# Designing a nanobody against a DUF2007 protein

The target is a DUF2007 domain-containing protein from an uncultured Duncaniella species, and the sequence used here may be a single domain of it.

Target sequence: MDLTCIAQFTNPVTADIARGMLENHGIRAIVDNGTILSVLPMPSAIGGARLMVFESDAQEALRLLGEHGDLE

The binder is a 125-residue nanobody that starts as: QVQLQESGGGLVQAGGSLRLSCAASGRADSIKIMGWFRQAPGKEREFVAAIRWSSGDTKYVDSVKGRFTISRDNSKNTVYLEMNSLKPEDTAVYYCGAVSVSIFDTDEPYLYPYWGQGTQVTVSS

Predicted complex (target, then binder):
């Protein structure tokens, strides 16, 4: 079961808030600053964070993030 | 919360043209990316084209470059696929997908939570 990046945040606090929101809805999520999942093809910025979920959860996670658009 | 309705499919001779439409409703103002995918019998759904709503940036699978054009009409929350120089191998059910997050990999169908019902395109020789 593969991890995929569903969103990228310049502020890691926002990424963690989004992670918590997903976990409150039963979706396991990981915030990666480029140290855990460095092999994924994604541009990295200093201080940036990637929100990661399992591929099987990606559609529901993206639906939830879209509904909470203020998390950016 | 986002509903998608495709139209414009049909039967066409090779070398012909079709224009597909996908109208979005519900929370359509939240959409960031819309894409076209297609599925032939016995095959997996494959990427055709996508457009980013804010920038108008487009992406195409190599096999349709120069023949297909994706475009948008912001006033109608509608995306189009102009298909020219159609080939029998373009025969498939064409699906419209949408996502309300600005994802990077717009060519991955598992990143699209909203889908239309599909419209059949059949290209005869």
């Amino acid at each position: 079961m593969d991890l995929t990046c569903i969103a990228q945040f310049t502020n890691p606090v926002t990424a963690d808030i989004a992670r918590g929101m997903l976990e409150n809805h039963g979706i396991r999520a990981i915030v990666d600053n480029g140290t855990i999942l460095s092999v994924l093809p994604m541009p990295s910025a200093i201080g940036g964070a990637r929100l990661m979920v399992f591929e099987s959860d990606a559609q529901e996670a993206l639906r939830l993030l879209g509904e909470h658009g203020d998390l950016e | 919360q986002v509903q998608l309705q495709e139209s414009g499919g049909g039967l066409v001779q090779a070398g012909g043209s079709l224009r597909l439409s996908c109208a979005a409703s519900g929370r359509a103002d939240s959409i960031k990316i819309m894409g076209w995918f297609r599925q032939a019998p016995g095959k997996e759904r494959e990427f055709v084209a996508a457009i980013r709503w804010s920038s108008g940036d487009t992406k195409y699978v190599d096999s349709v470059k120069g023949r297909f054009t994706i475009s948008r009409d912001n006033s109608k929350n509608t995306v189009y696929l102009e298909m020219n120089s159609l080939k029998p191998e373009d025969t498939a059910v064409y699906y419209c997908g949408a996502v309300s997050v600005s994802i990077f990999d717009t060519d991955e169908p598992y990143l699209y939570p909203y889908w239309g019902q599909g419209t059949q395109v059949t290209v005869s020789s």

The site combines a helical stretch of the target, from Glu55 to Glu67, with strand residues Thr4 to Gln8 and loop residues Pro43 and Glu72. The nanobody meets it mainly through CDR3, its third binding loop. Numbering runs sequentially along each chain, with no antibody scheme applied. All structures and binding effects here are computed predictions, and none is an experimental measurement.

Each design adds one mutation to the current lead, the best design so far.

1. Introduced into the starting binder, leucine in place of Pro113 is a predicted setback for binding. This CDR3 proline rests against the target's Gln59, Leu62 and Arg63, and with leucine no reliable complex emerges. Leucine is also nonpolar, so the loss may reflect the compact shape or backbone restraint of the proline ring.

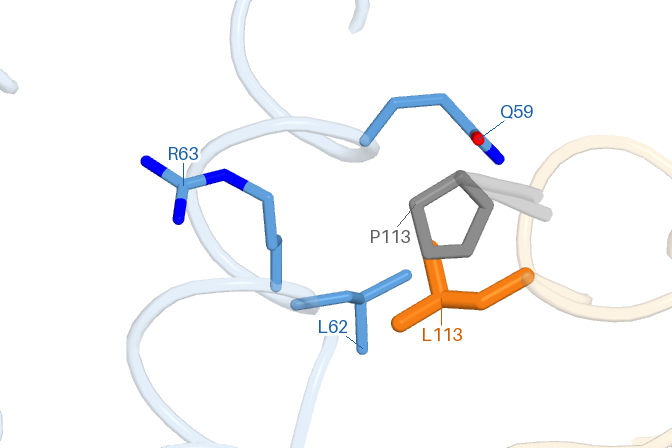
Leucine (orange) in place of Pro113 (gray), with target residues Gln59, Leu62 and Arg63 in blue. In every panel, a dashed line is a polar contact in that particular model; some don't hold up in repeat predictions, and the text doesn't count them.

2. With glutamate in place of Tyr114, the variant is predicted to bind far less strongly than the current lead. The CDR3 tyrosine lies against the target's Arg63. Glutamate could in principle pair with that arginine, yet the variant has no convincing bound position. A broad aromatic face probably suits this spot better than an opposite charge.

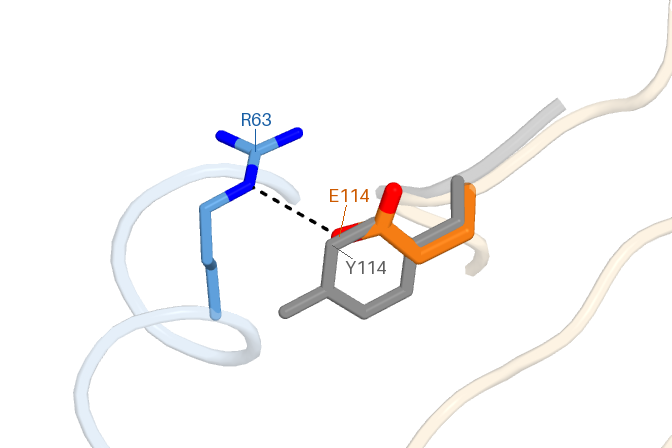
Glutamate in place of Tyr114, beside target Arg63.

3. Predicted binding with aspartate in place of Tyr114 trails far behind that of the current lead. This shorter acid also leaves the binder's placement uncertain, again suggesting that negative charge cannot replace the ring lying against target Arg63.

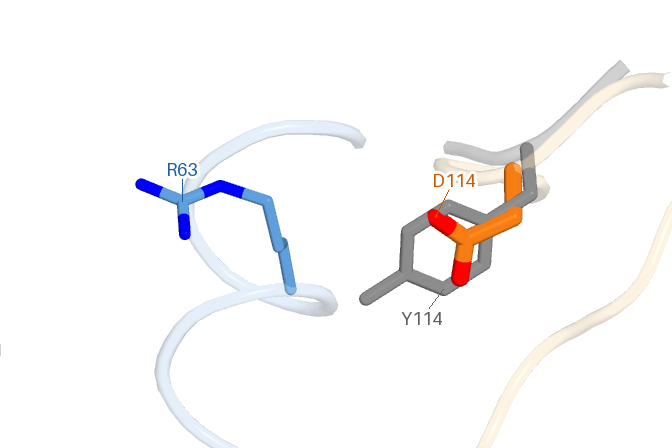
Aspartate in place of Tyr114, beside target Arg63.

4. Proline in place of Val101 is a large setback for modelled binding. The valine, in CDR3, touches Leu62 and Leu65 on the target helix, while the proline variant cannot be placed with confidence. Proline may bend the loop or simply fit these leucines less well.

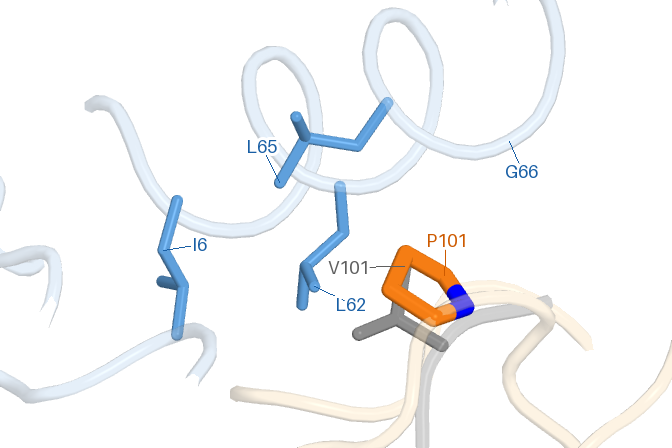
Proline in place of Val101, with target Ile6, Leu62, Leu65 and Gly66.

5. With histidine in place of Tyr110, the variant is predicted to bind more strongly than the current lead. At this CDR3 position, both residues hydrogen-bond to the target's Thr4 and sit against Thr4 and Glu55. The smaller ring may suit these polar neighbours, but the unchanged contacts do not explain the gain. This design becomes the current lead.

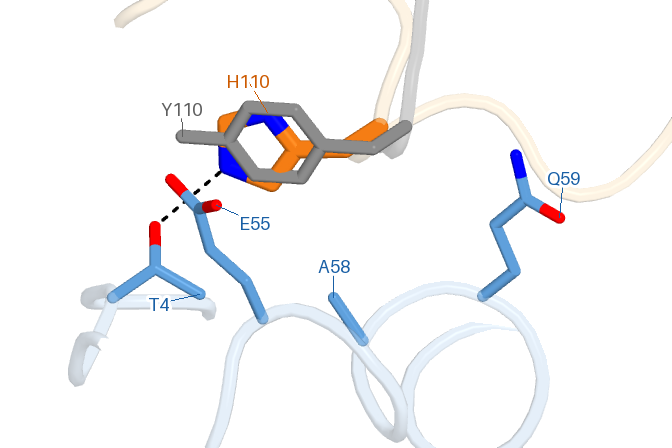
Histidine in place of Tyr110, with target Thr4, Glu55, Ala58 and Gln59.

6. Computed binding with serine in place of Asp29 resembles that of the current lead. Neither residue makes a lasting contact with the target from this CDR1 position, which probably explains why removing the charge matters little. The lead keeps Asp29.

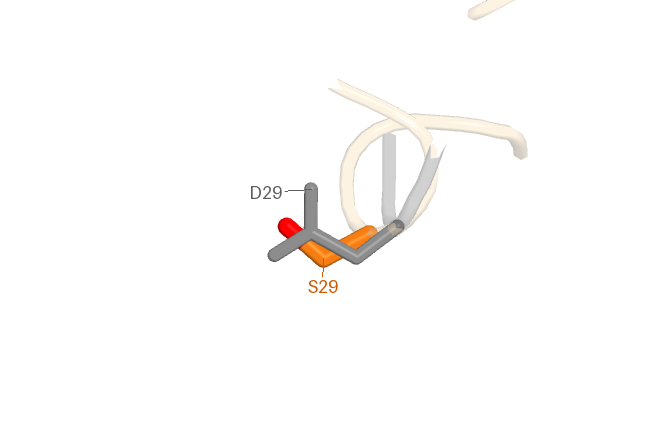
Serine in place of Asp29, with no target residue near enough to draw.

7. Introduced into CDR3, glutamate in place of Leu111 is a major setback for predicted binding. The leucine makes a hydrophobic contact with target Leu62, and the variant finds no dependable docking position. The likely cost is pulling a charged group out of water and onto a nonpolar surface.

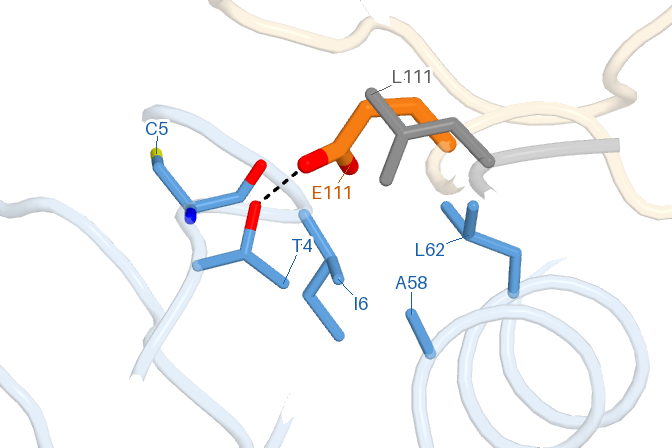
Glutamate in place of Leu111, with target Thr4, Cys5, Ile6, Ala58 and Leu62.

8. With threonine in place of Ile103, the binder is expected to hold the target far less strongly than the current lead does. This CDR3 isoleucine also leans on target Leu62, and without it the bound arrangement is uncertain. Threonine keeps the branched shape but is smaller and carries a hydroxyl, so it probably covers the leucine poorly.

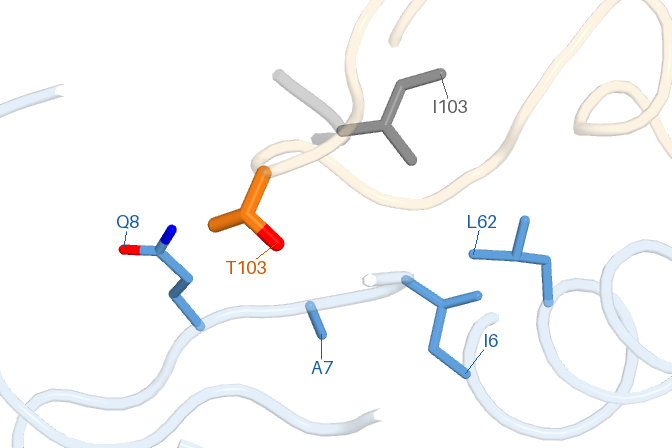
Threonine in place of Ile103, laid onto the earlier design's pose, with target Ile6, Ala7, Gln8 and Leu62.

9. Predicted binding with proline in place of Glu108 surpasses that of the current lead. Neither residue touches the target steadily, so contacts offer no explanation. Proline may stiffen CDR3 in a useful shape, or losing a negative charge may help against an acidic target. The current lead now carries both Pro108 and His110.

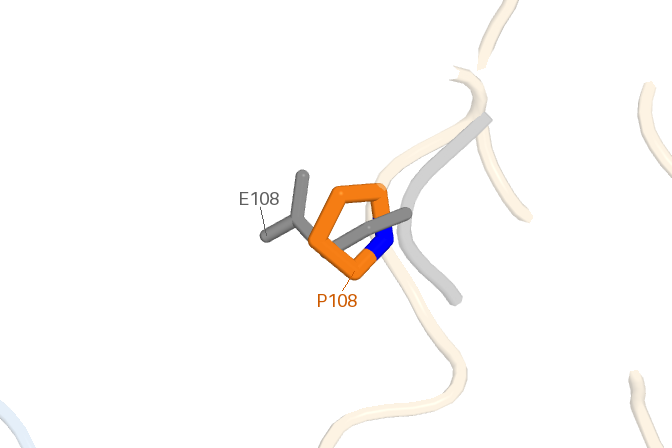
Proline in place of Glu108, with no target residue near enough to draw.

10. Introduced into this new lead, tyrosine in place of His110 is a large predicted setback. The restored tyrosine still sits against target Thr4 and Glu55, but its hydrogen bond goes to Glu55, whereas histidine's goes to Thr4. That switch cannot be the whole story, since tyrosine bonds to Thr4 in the starting binder and still trails histidine. Histidine is favored with or without Pro108.

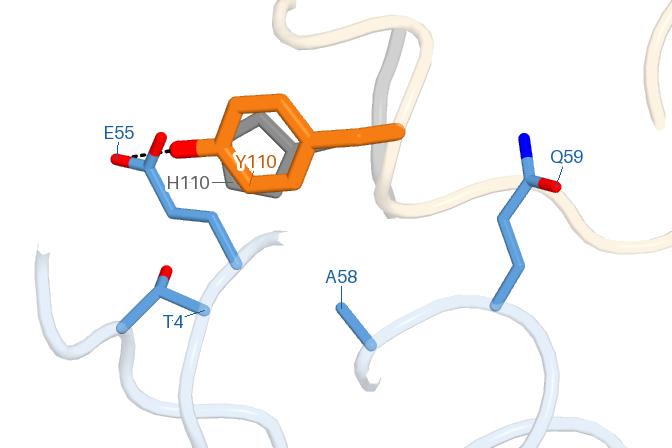
Tyrosine in place of His110, with target Thr4, Glu55, Ala58 and Gln59.

11. With aspartate in place of Val101, the variant is modelled as binding far less strongly than the current lead. Valine's contact with target Leu62 and Leu65 gives way to a poorly defined complex. Aspartate is close to valine in size, but its charge is probably unwelcome against these leucines.

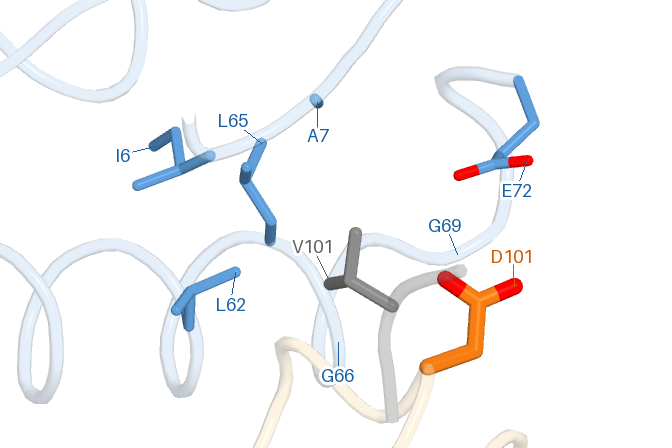
Aspartate in place of Val101, laid onto the earlier design's pose, with target residues including Leu62, Leu65 and Glu72.

12. Computed binding with threonine in place of Val99 falls far short of the current lead's. This CDR3 valine sits against target Leu62, which threonine only grazes. The two side chains have nearly the same shape, with a hydroxyl replacing a methyl, so the result points to a need for nonpolar surface here.

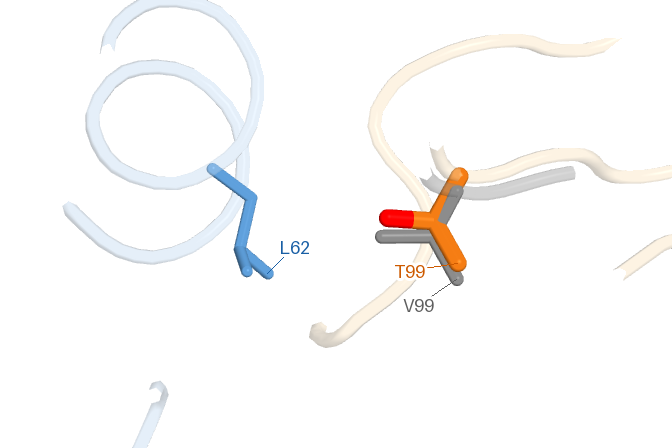
Threonine in place of Val99, beside target Leu62.

13. Glycine in place of Tyr114 is a severe setback for predicted binding. It removes the side chain that meets target Arg63, and no trustworthy pose remains. Added flexibility may contribute, but what this mutation shares with the two acidic ones is the loss of the ring.

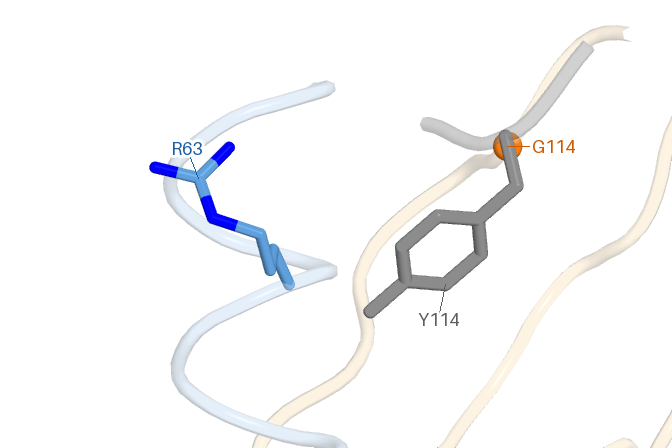
Glycine in place of Tyr114, laid onto the earlier design's pose, beside target Arg63.

14. With glutamine in place of Val101, the variant is predicted to bind much less strongly than the current lead. Glutamine keeps contact with target Leu62 and Leu65 and adds a hydrogen bond to target Glu72. The binder's framework residue Gln1 also gains contact and a hydrogen bond with target Glu67. These additions apparently cannot make up for losing valine's compact, nonpolar fit.

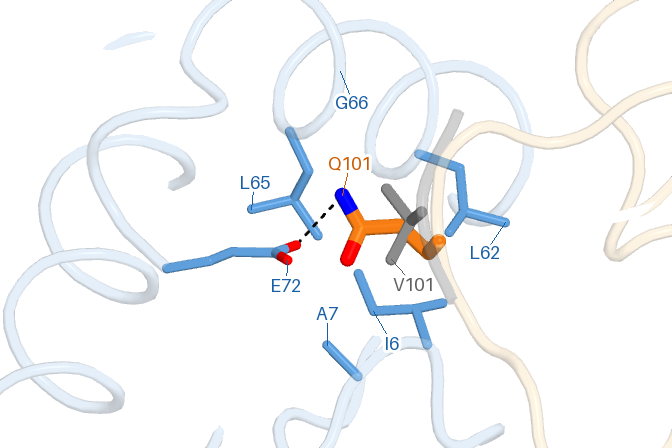
Glutamine in place of Val101, with target residues including Leu62, Leu65 and Glu72.

15. Modelled binding with threonine in place of Pro113 lags far behind that of the current lead. Proline nestles against target Gln59, Leu62 and Arg63, while the threonine variant has no clear placement. Similar size does not seem to be enough without the ring.

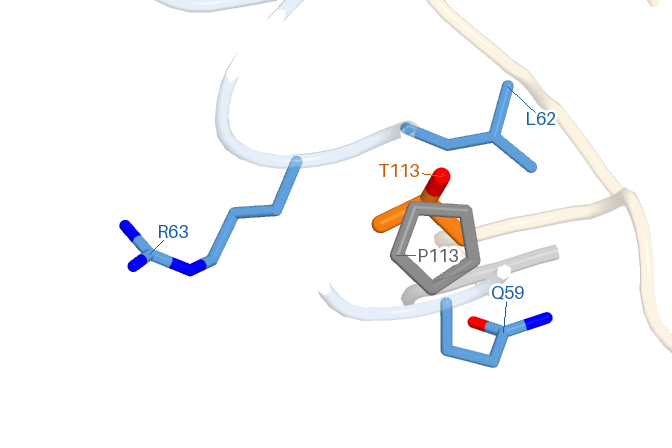
Threonine in place of Pro113, with target Gln59, Leu62 and Arg63.

16. Histidine in place of Pro113 is a large setback for predicted binding. The binder adopts a different pose, in which this position leaves target Gln59, Leu62 and Arg63 to touch Met42 and Ile46 and hydrogen-bond to Arg50. As with leucine and threonine, the result suggests that the original arrangement depends on proline.

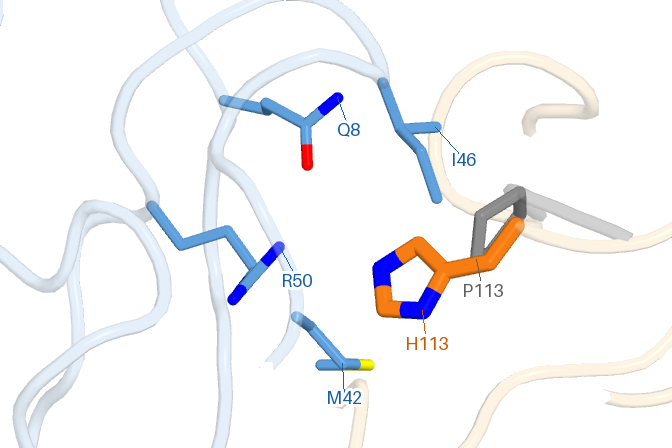
Histidine in place of Pro113, with the old binder laid onto the new pose, near target Gln8, Met42, Ile46 and Arg50.

The best design overall is design 9, with proline in place of Glu108 and histidine in place of Tyr110. Its predicted binding is far better than the starting nanobody's, and its interface is modelled with moderate confidence.

Final sequence: QVQLQESGGGLVQAGGSLRLSCAASGRADSIKIMGWFRQAPGKEREFVAAIRWSSGDTKYVDSVKGRFTISRDNSKNTVYLEMNSLKPEDTAVYYCGAVSVSIFDTDPPHLYPYWGQGTQVTVSS

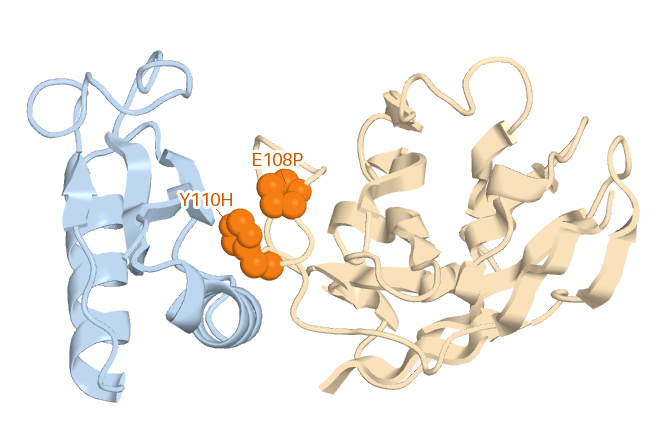
The final complex, with the target pale blue, the binder pale orange and the mutated side chains, Pro108 and His110, as orange spheres.

So what does this target want? The predictions favor a CDR3 that surrounds target Leu62 with nonpolar side chains: Val99, Val101, Ile103, Leu111 and Pro113, with Val101 also reaching target Leu65. Around that core, they favor the binder's Tyr114 ring against Arg63, its His110 beside Thr4 and Glu55, and proline at position 108 despite its lack of steady contact. The binder's Phe104 touches target Pro43 and its Tyr112 makes a backbone hydrogen bond to target Gln59, though neither is tested by mutation.

The predictions argue against polar or charged residues in the nonpolar core, even those that preserve shape or add a hydrogen bond. They also disfavor proline at position 101, replacing Pro113, and trading Tyr114 for an acid or glycine.